# Swaps in a nanobody against a CdiA-CT RNase A domain

The target is a bacterial CdiA-CT RNase A domain-containing protein from Enterobacterales.

Target sequence: MSSTFKNLNVAESVISRAIYYKRANIKSLLGGGNRGGRLTIVYPAGQEIGYGFSRGSTQRISMRSVRIVIELKEYNGKPYYILTAFPTP

Starting nanobody, numbered sequentially: QVQLQESGGGLEQAGDSLRLSCAASGLNFDVYSFGWFRQAPGKEREFVAYITGLLGDTYYTNSVKGRFTISRDNAKNTVYLQMNSLKPEDTAVYYCARNRLLLRGFREENYDYWGQGTQVTVSS

Backbone model:
């Protein structure tokens, strides 16, 4: 399945709400020192935030949730993180 | 919609201190990183400092380390820049900006909202 957000403003709005919702878990991940870590968030947006297609289908699917994966990485002894987000049904 | 408003600029003598404030509107202030940039006349705007969302980690350009302190008050949706031991080369318009979520804050292109700026002038 592939999916996309309606636009960047919608993506930021729903991602910021999801991050706020899970802020305690994210703080725990970010504050874990130099350990690598991964956190996955699935957040229901309560409205259509994007659309997508099943593999092999041309029928548009309404996307009403966001999946966010946050991975803690390290470069030159400094932590940073990679955020990946995409809509889901 | 996010709006940012800087305040606290003014005319100072070398060696003086000054505190800038940046009032931010919009939702979920706590999760966003914020930065201060400055632009001297005839020069490109440059990074000064940023503070991360959530954990509040701070980062500074080399020329201000040990003299400037960035901080935030999440209850007041406000970011501060305490500027101590001011030098004439600190003279610039100072801008507050909001970083896009979870991006590093050294580069202007990672910021989506900017304040109007506040003038800081330091005389020798």
């Amino acid at each position: 399945m592939s999916s996309t957000f309606k636009n960047l403003n919608v993506a930021e709005s729903v991602i910021s709400r999801a991050i706020y919702y899970k802020r305690a878990n994210i703080k725990s991940l970010l504050g874990g020192g130099n350990r690598g870590g991964r956190l996955t968030i699935v957040y229901p947006a309560g409205q259509e935030i994007g659309y997508g297609f099943s593999r092999g289908s041309t029928q548009r699917i309404s996307m009403r949730s966001v999946r966010i994966v946050i991975e803690l990485k390290e470069y030159n002894g400094k932590p940073y993180y990679i955020l990946t987000a995409f809509p889901t049904p | 919609q996010v709006q940012l408003q800087e305040s606290g600029g003014g005319l100072e003598q070398a060696g003086d201190s000054l505190r800038l404030s940046c009032a931010a509107s919009g939702l979920n202030f706590d999760v966003y990183s914020f930065g201060w940039f400055r632009q001297a006349p005839g020069k490109e705007r440059e990074f000064v400092a940023y503070i991360t969302g959530l954990l509040g980690d701070t980062y500074y350009t080399n020329s201000v380390k040990g003299r400037f302190t960035i901080s935030r008050d999440n209850a007041k949706n406000t970011v501060y820049l305490q500027m101590n031991s001011l030098k004439p080369e600190d003279t610039a318009v100072y801008y507050c900006a909001r970083n896009r979520l979870l991006l590093r804050g050294f580069r202007e292109e990672n910021y989506d909202y900017w304040g109007q700026g506040t003038q800081v002038t330091v005389s020798s």

None of these binders has been made or tested; all structures and binding effects are predictions.

## D30E/L55I

The predicted affinity of D30E/L55I exceeds that of the starting nanobody. In CDR1, Asp30 has no steady partner, whereas the longer Glu30 forms salt bridges with the target's helical Arg23 and Lys27. In CDR2, Ile55 keeps Leu55's contact with target Leu30 and trades Lys27 for Pro79. The charge pairing plausibly helps, though the swaps' effects cannot be separated. This mutant becomes the parent, the design that further swaps build on.

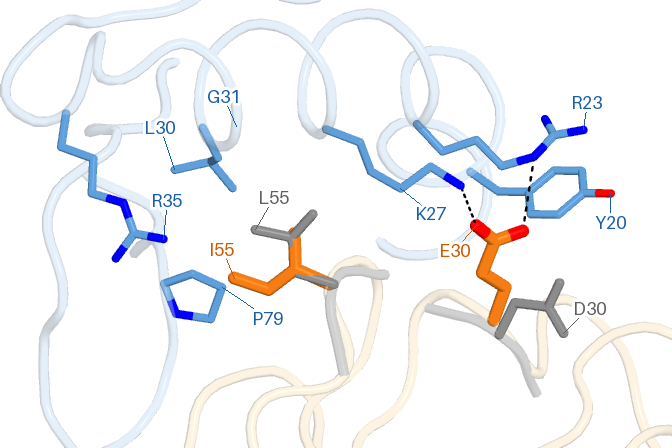
D30E/L55I near target Arg23, Lys27, Leu30 and Pro79, with old side chains gray, new ones orange and target residues blue. Here and below, any dashes link polar atoms that lie close in one sampled model; the text goes by what most predictions agree on, which may be fewer bonds.

## L101F

L101F, in CDR3, is likely on par with the parent. Leu101 lies against target Glu12, Ile15 and Ser16; the phenyl ring gives up Ser16 and reaches Ala11, apparently an even exchange. The parent stays.

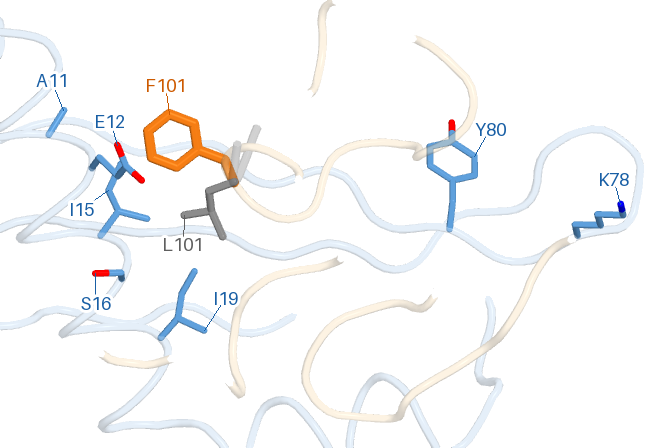
L101F beside target Ala11, Glu12, Ile15 and Ser16.

## T52N/G53A/L101V

With T52N/G53A/L101V, the binder is predicted to grip the target more tightly than the parent does. The pose shifts. Binder position 52 moves from target Pro79 to Tyr81, and Ala53 adds a backbone hydrogen bond to Tyr81. The smaller Val101 leaves target Ser16 but gains a backbone hydrogen bond to Glu12. Elsewhere, binder Tyr32 hydrogen-bonds to target Ser16, and binder Asp57 pairs with target Arg35. No single swap can claim the gain, and all are carried forward.

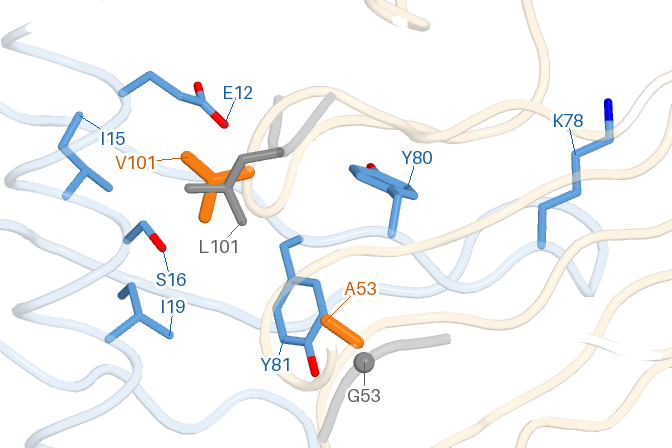
L101V and G53A with target Glu12, Ile15 and Tyr81.

## V31Y/I55H/D57I

After V31Y/I55H/D57I, the complex is expected to form far less readily, and no reliable pose emerges. In the parent, Val31 fits against target Ser16, Ile19 and Tyr20, where tyrosine may be too bulky. His55 brings polarity to the contact with target Leu30, and Ile57 cannot keep the salt bridge to target Arg35. The parent is retained.

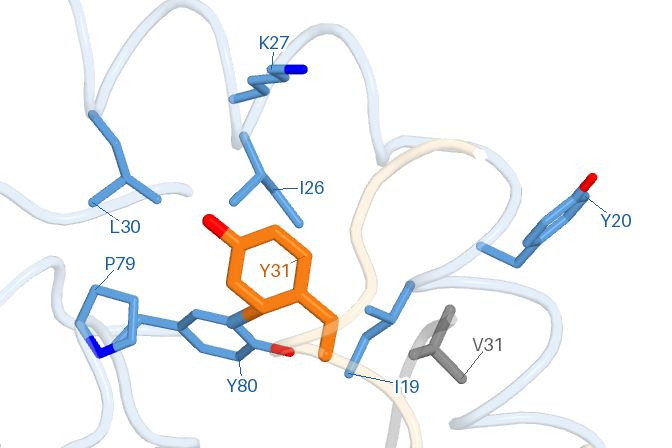
V31Y near target Ile19 and Tyr20.

## E30D/A53G/V101L

The modelled affinity of E30D/A53G/V101L falls far below the parent's, with no dependable placement on the target. The shorter Asp30 may miss target Arg23 and Lys27, while the other swaps may disturb backbone bonds to target Tyr81 and Glu12. All three restore starting residues, so their effect seems to depend on context. They are dropped.

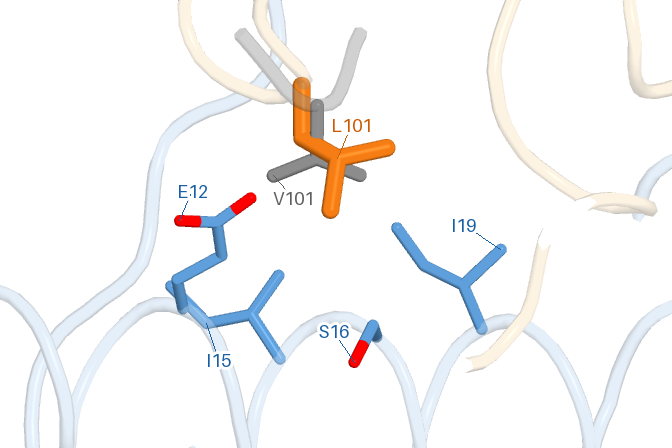
V101L beside target Glu12, Ile15, Ser16 and Ile19.

## Y32F/A53T/I55F

Y32F/A53T/I55F is likely a much poorer binder than the parent, and its pose is uncertain. Phe32 lacks the hydroxyl with which Tyr32 bonds to target Glu12 and Ser16. Thr53 and Phe55 add bulk where CDR2 meets target Tyr81, Leu30 and Gly31. Lost bonding or crowding could be responsible. The parent stands.

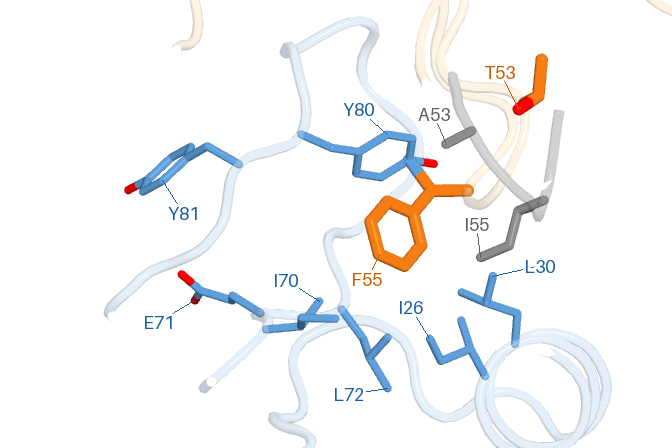
I55F and A53T near target Ile26, Leu30, Tyr80 and Tyr81.

## E30L/Y59F/F106L

Once E30L/Y59F/F106L is made, the predicted grip is far looser than the parent's, and no convincing complex results. Leu30 removes the charge that pairs with target Arg23 and Lys27. The other swaps trim the binder's aromatic cover of the target loop, where Tyr59 meets Gly77 and Lys78, and Phe106 meets Lys78 and Pro79. The mutant is set aside.

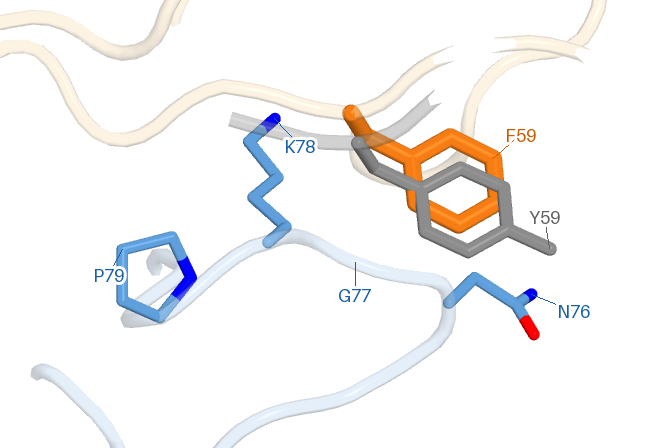
Y59F beside the target loop from Asn76 to Pro79.

## R104S

With R104S in CDR3, the complex should form less readily than the parent's, according to the prediction. Arg104 has no steady contact, and Ser104 gains one with target Asn76. However, binder Asn28 loses its hydrogen bond to target Ser16, binder Ile55 leaves target Gly31, and binder Phe106 leaves target Lys78. These indirect losses may outweigh the gain. Arg104 stays.

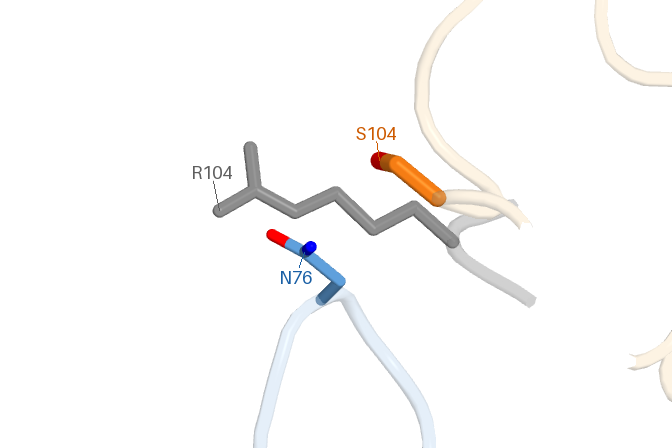
R104S near target Asn76, with the old binder laid onto the new pose.

## L103G

The computed affinity conferred by L103G exceeds the parent's. Leu103 has no lasting contact, but Gly103 makes a backbone hydrogen bond to target Lys78. Glycine's flexibility may let CDR3 settle against this loop.

The pose shifts: binder Tyr50 bonds to the backbone of target Gly77, and binder Asn52 moves from target Tyr81 to Pro79. Hydrogen bonds from binder Asn28 to target Ser16 and from binder Tyr32 to target Glu12 are lost. This mutant is the new parent.

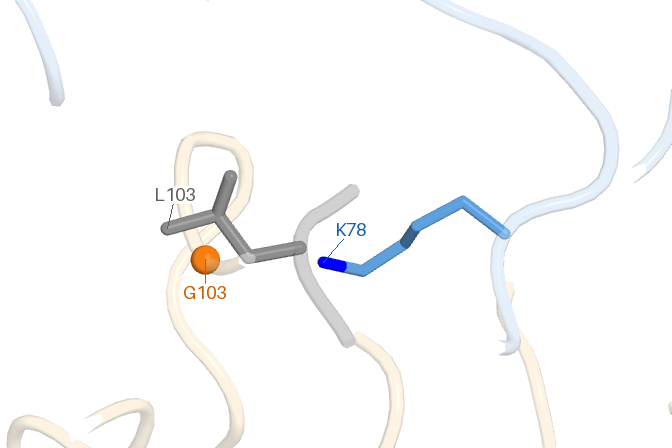
L103G near target Lys78, with the old binder laid onto the new pose.

## L54Y/N99D/R100D

L54Y/N99D/R100D likely binds far more poorly than the parent and finds no trustworthy pose. Leu54 nestles among target Arg23, Ile26, Lys27, Pro79 and Tyr80, where tyrosine may not fit. Asn99 and the Arg100 backbone both bond to target Lys78. Aspartates might suit that lysine, but Asp100 risks repelling target Glu12, which Arg100 touches. None is kept.

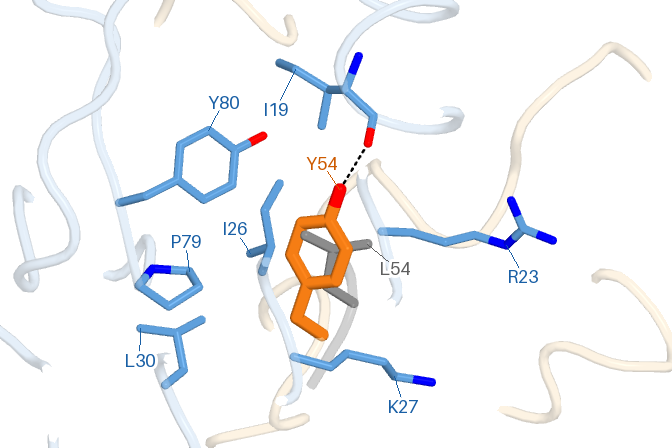
L54Y among target Arg23, Ile26, Lys27, Pro79 and Tyr80.

## N28I/V31S/L102N

With N28I/V31S/L102N, the binder is expected to hold the target much more loosely, and its position is unresolved. Ile28 alters the contact with target Tyr20. Ser31 and Asn102 put polar groups where valine covers target Ile19 and Tyr20, and leucine covers Ala11 and Ile15, probably weakening hydrophobic packing. The parent remains.

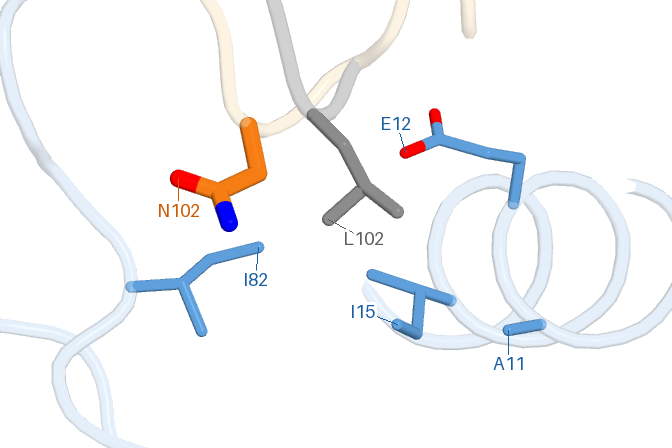
L102N beside target Ala11, Glu12 and Ile15.

## R100Y

After R100Y alone, the complex is predicted to form far less readily, with no credible pose. Arg100 rests against target Glu12 and bonds through its backbone to target Lys78. Tyrosine removes a positive charge beside the glutamate, and its rigid ring may also disturb CDR3. Arg100 is kept.

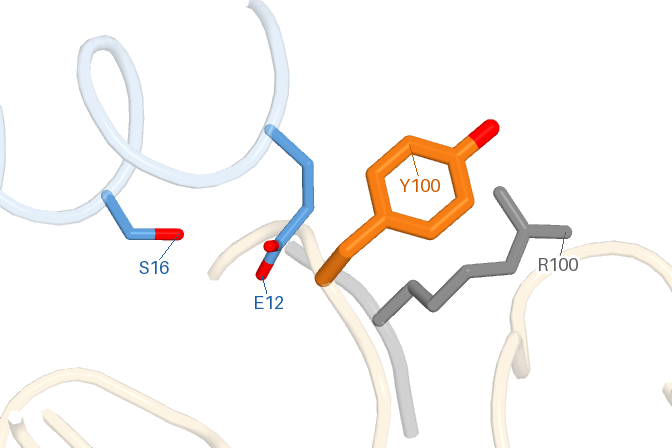
R100Y near target Glu12 and Ser16.

## N52S/A53G/V101L

The predicted affinity of N52S/A53G/V101L trails the parent's. Ser52 only grazes target Pro79, which Asn52 packs against, and position 53 remains marginal. Leu101 adds contact with target Ile15 but loses the backbone bond to Glu12, as does the neighbouring binder Leu102. Losing this anchoring may matter more than the added packing. The parent is unchanged.

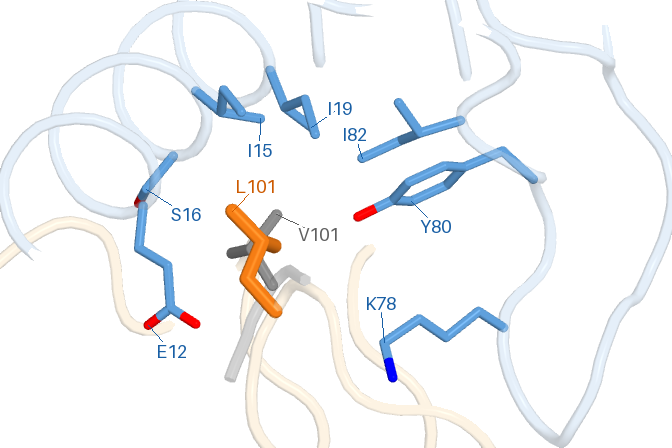
V101L with target Glu12, Ile15 and Ser16.

## V31I/I55L/R104W

V31I/I55L/R104W is likely a poorer binder than the parent. Ile31 extends to target Arg23, while Leu55 loses target Lys27. Where Arg104 only brushes the target, Trp104 spreads over Tyr75, Lys78, Tyr80, Tyr81 and Ile82. Binder Asn52 replaces Tyr50 in bonding to target Gly77. The broader contacts do not explain the decline, and the swaps are dropped.

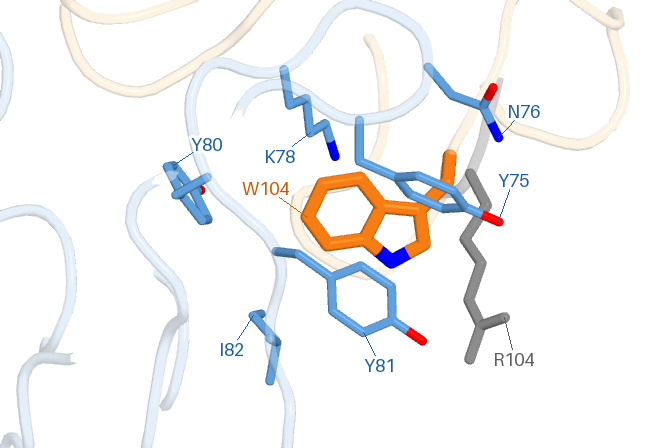
R104W among target Tyr75, Lys78, Tyr80, Tyr81 and Ile82.

## I55V/R100G/R104T

Once I55V/R100G/R104T is made, the modelled grip is looser than the parent's. The shorter Val55 keeps target Pro79 but loses Lys27 and Leu30. Gly100 preserves the backbone bond to target Lys78 but no longer touches Glu12, and Thr104 remains peripheral. Thinner packing is a plausible cause. The parent stays.

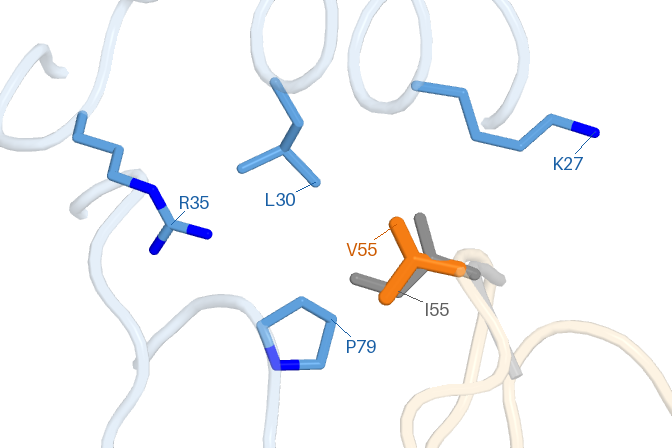
I55V near target Lys27, Leu30 and Pro79.

## Y32W/L102M

With Y32W/L102M, the complex is expected to form far less readily than the parent's. Trp32 touches target Ser16 but loses Tyr32's hydrogen bond. Met102 holds target Glu12 and Ile15 but gives up Ala11, and binder Leu54 loses target Arg23 and Pro79. Similar side chains evidently need not preserve the modelled fit. Neither swap is kept.

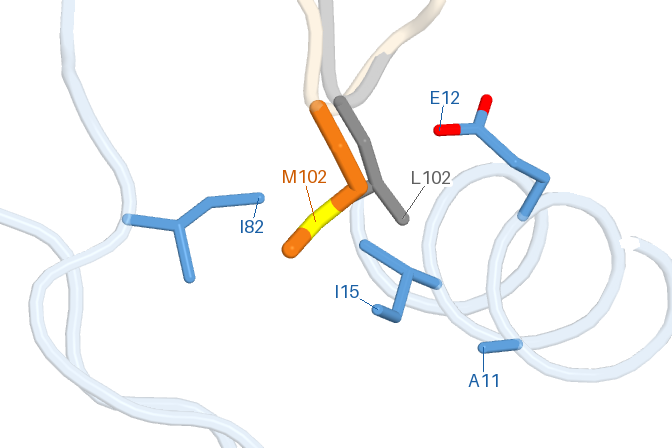
L102M beside target Ala11, Glu12 and Ile15.

## What the predictions favor

The best design carries D30E/T52N/G53A/L55I/L101V/L103G. It is predicted to bind far better than the start, with a confidently modelled interface.

Final sequence: QVQLQESGGGLEQAGDSLRLSCAASGLNFEVYSFGWFRQAPGKEREFVAYINALIGDTYYTNSVKGRFTISRDNAKNTVYLQMNSLKPEDTAVYYCARNRVLGRGFREENYDYWGQGTQVTVSS

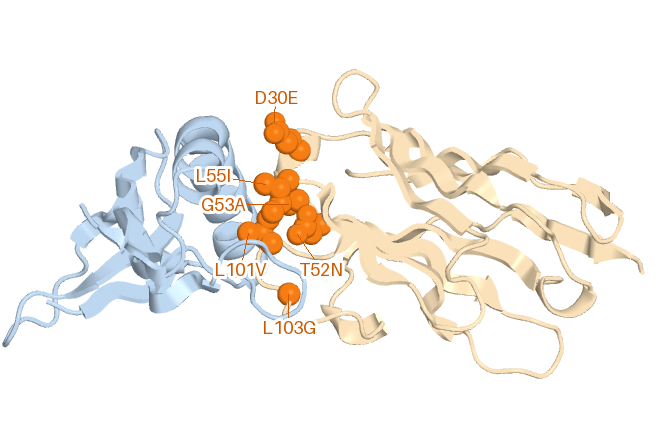
The final complex, with the target pale blue, the binder pale orange and side chains that differ from the start as orange spheres.

Along the target's helical surface, the predictions favor a long acidic side chain at binder position 30, facing Arg23 and Lys27. They also favor aliphatic residues: Val31 against target Ile19 and Tyr20, Leu54 against Ile26, Ile55 against Leu30, and Leu102 against Ala11 and Ile15. Binder Tyr32 supplies a hydroxyl for target Ser16. Binder Arg100 lies beside target Glu12, which accepts backbone bonds from binder Val101 and Leu102.

At the target's Glu74 to Pro79 loop, they favor hydrogen bonding and a flexible CDR3. Binder Tyr59 and Tyr50 bond to target Glu74 and Gly77, while binder Asn99 and the backbones of Arg100 and Gly103 engage target Lys78.

The predictions argue against tyrosine at binder position 100 and serine at 104. Less certainly, because those swaps come in groups, they disfavor aromatic or polar replacements at 31 and 55, tyrosine at 54, and replacing Glu30, Tyr32 or Leu102. Extra bulk alone brings no predicted gain at 101, and a wider contact patch does not guarantee a better design.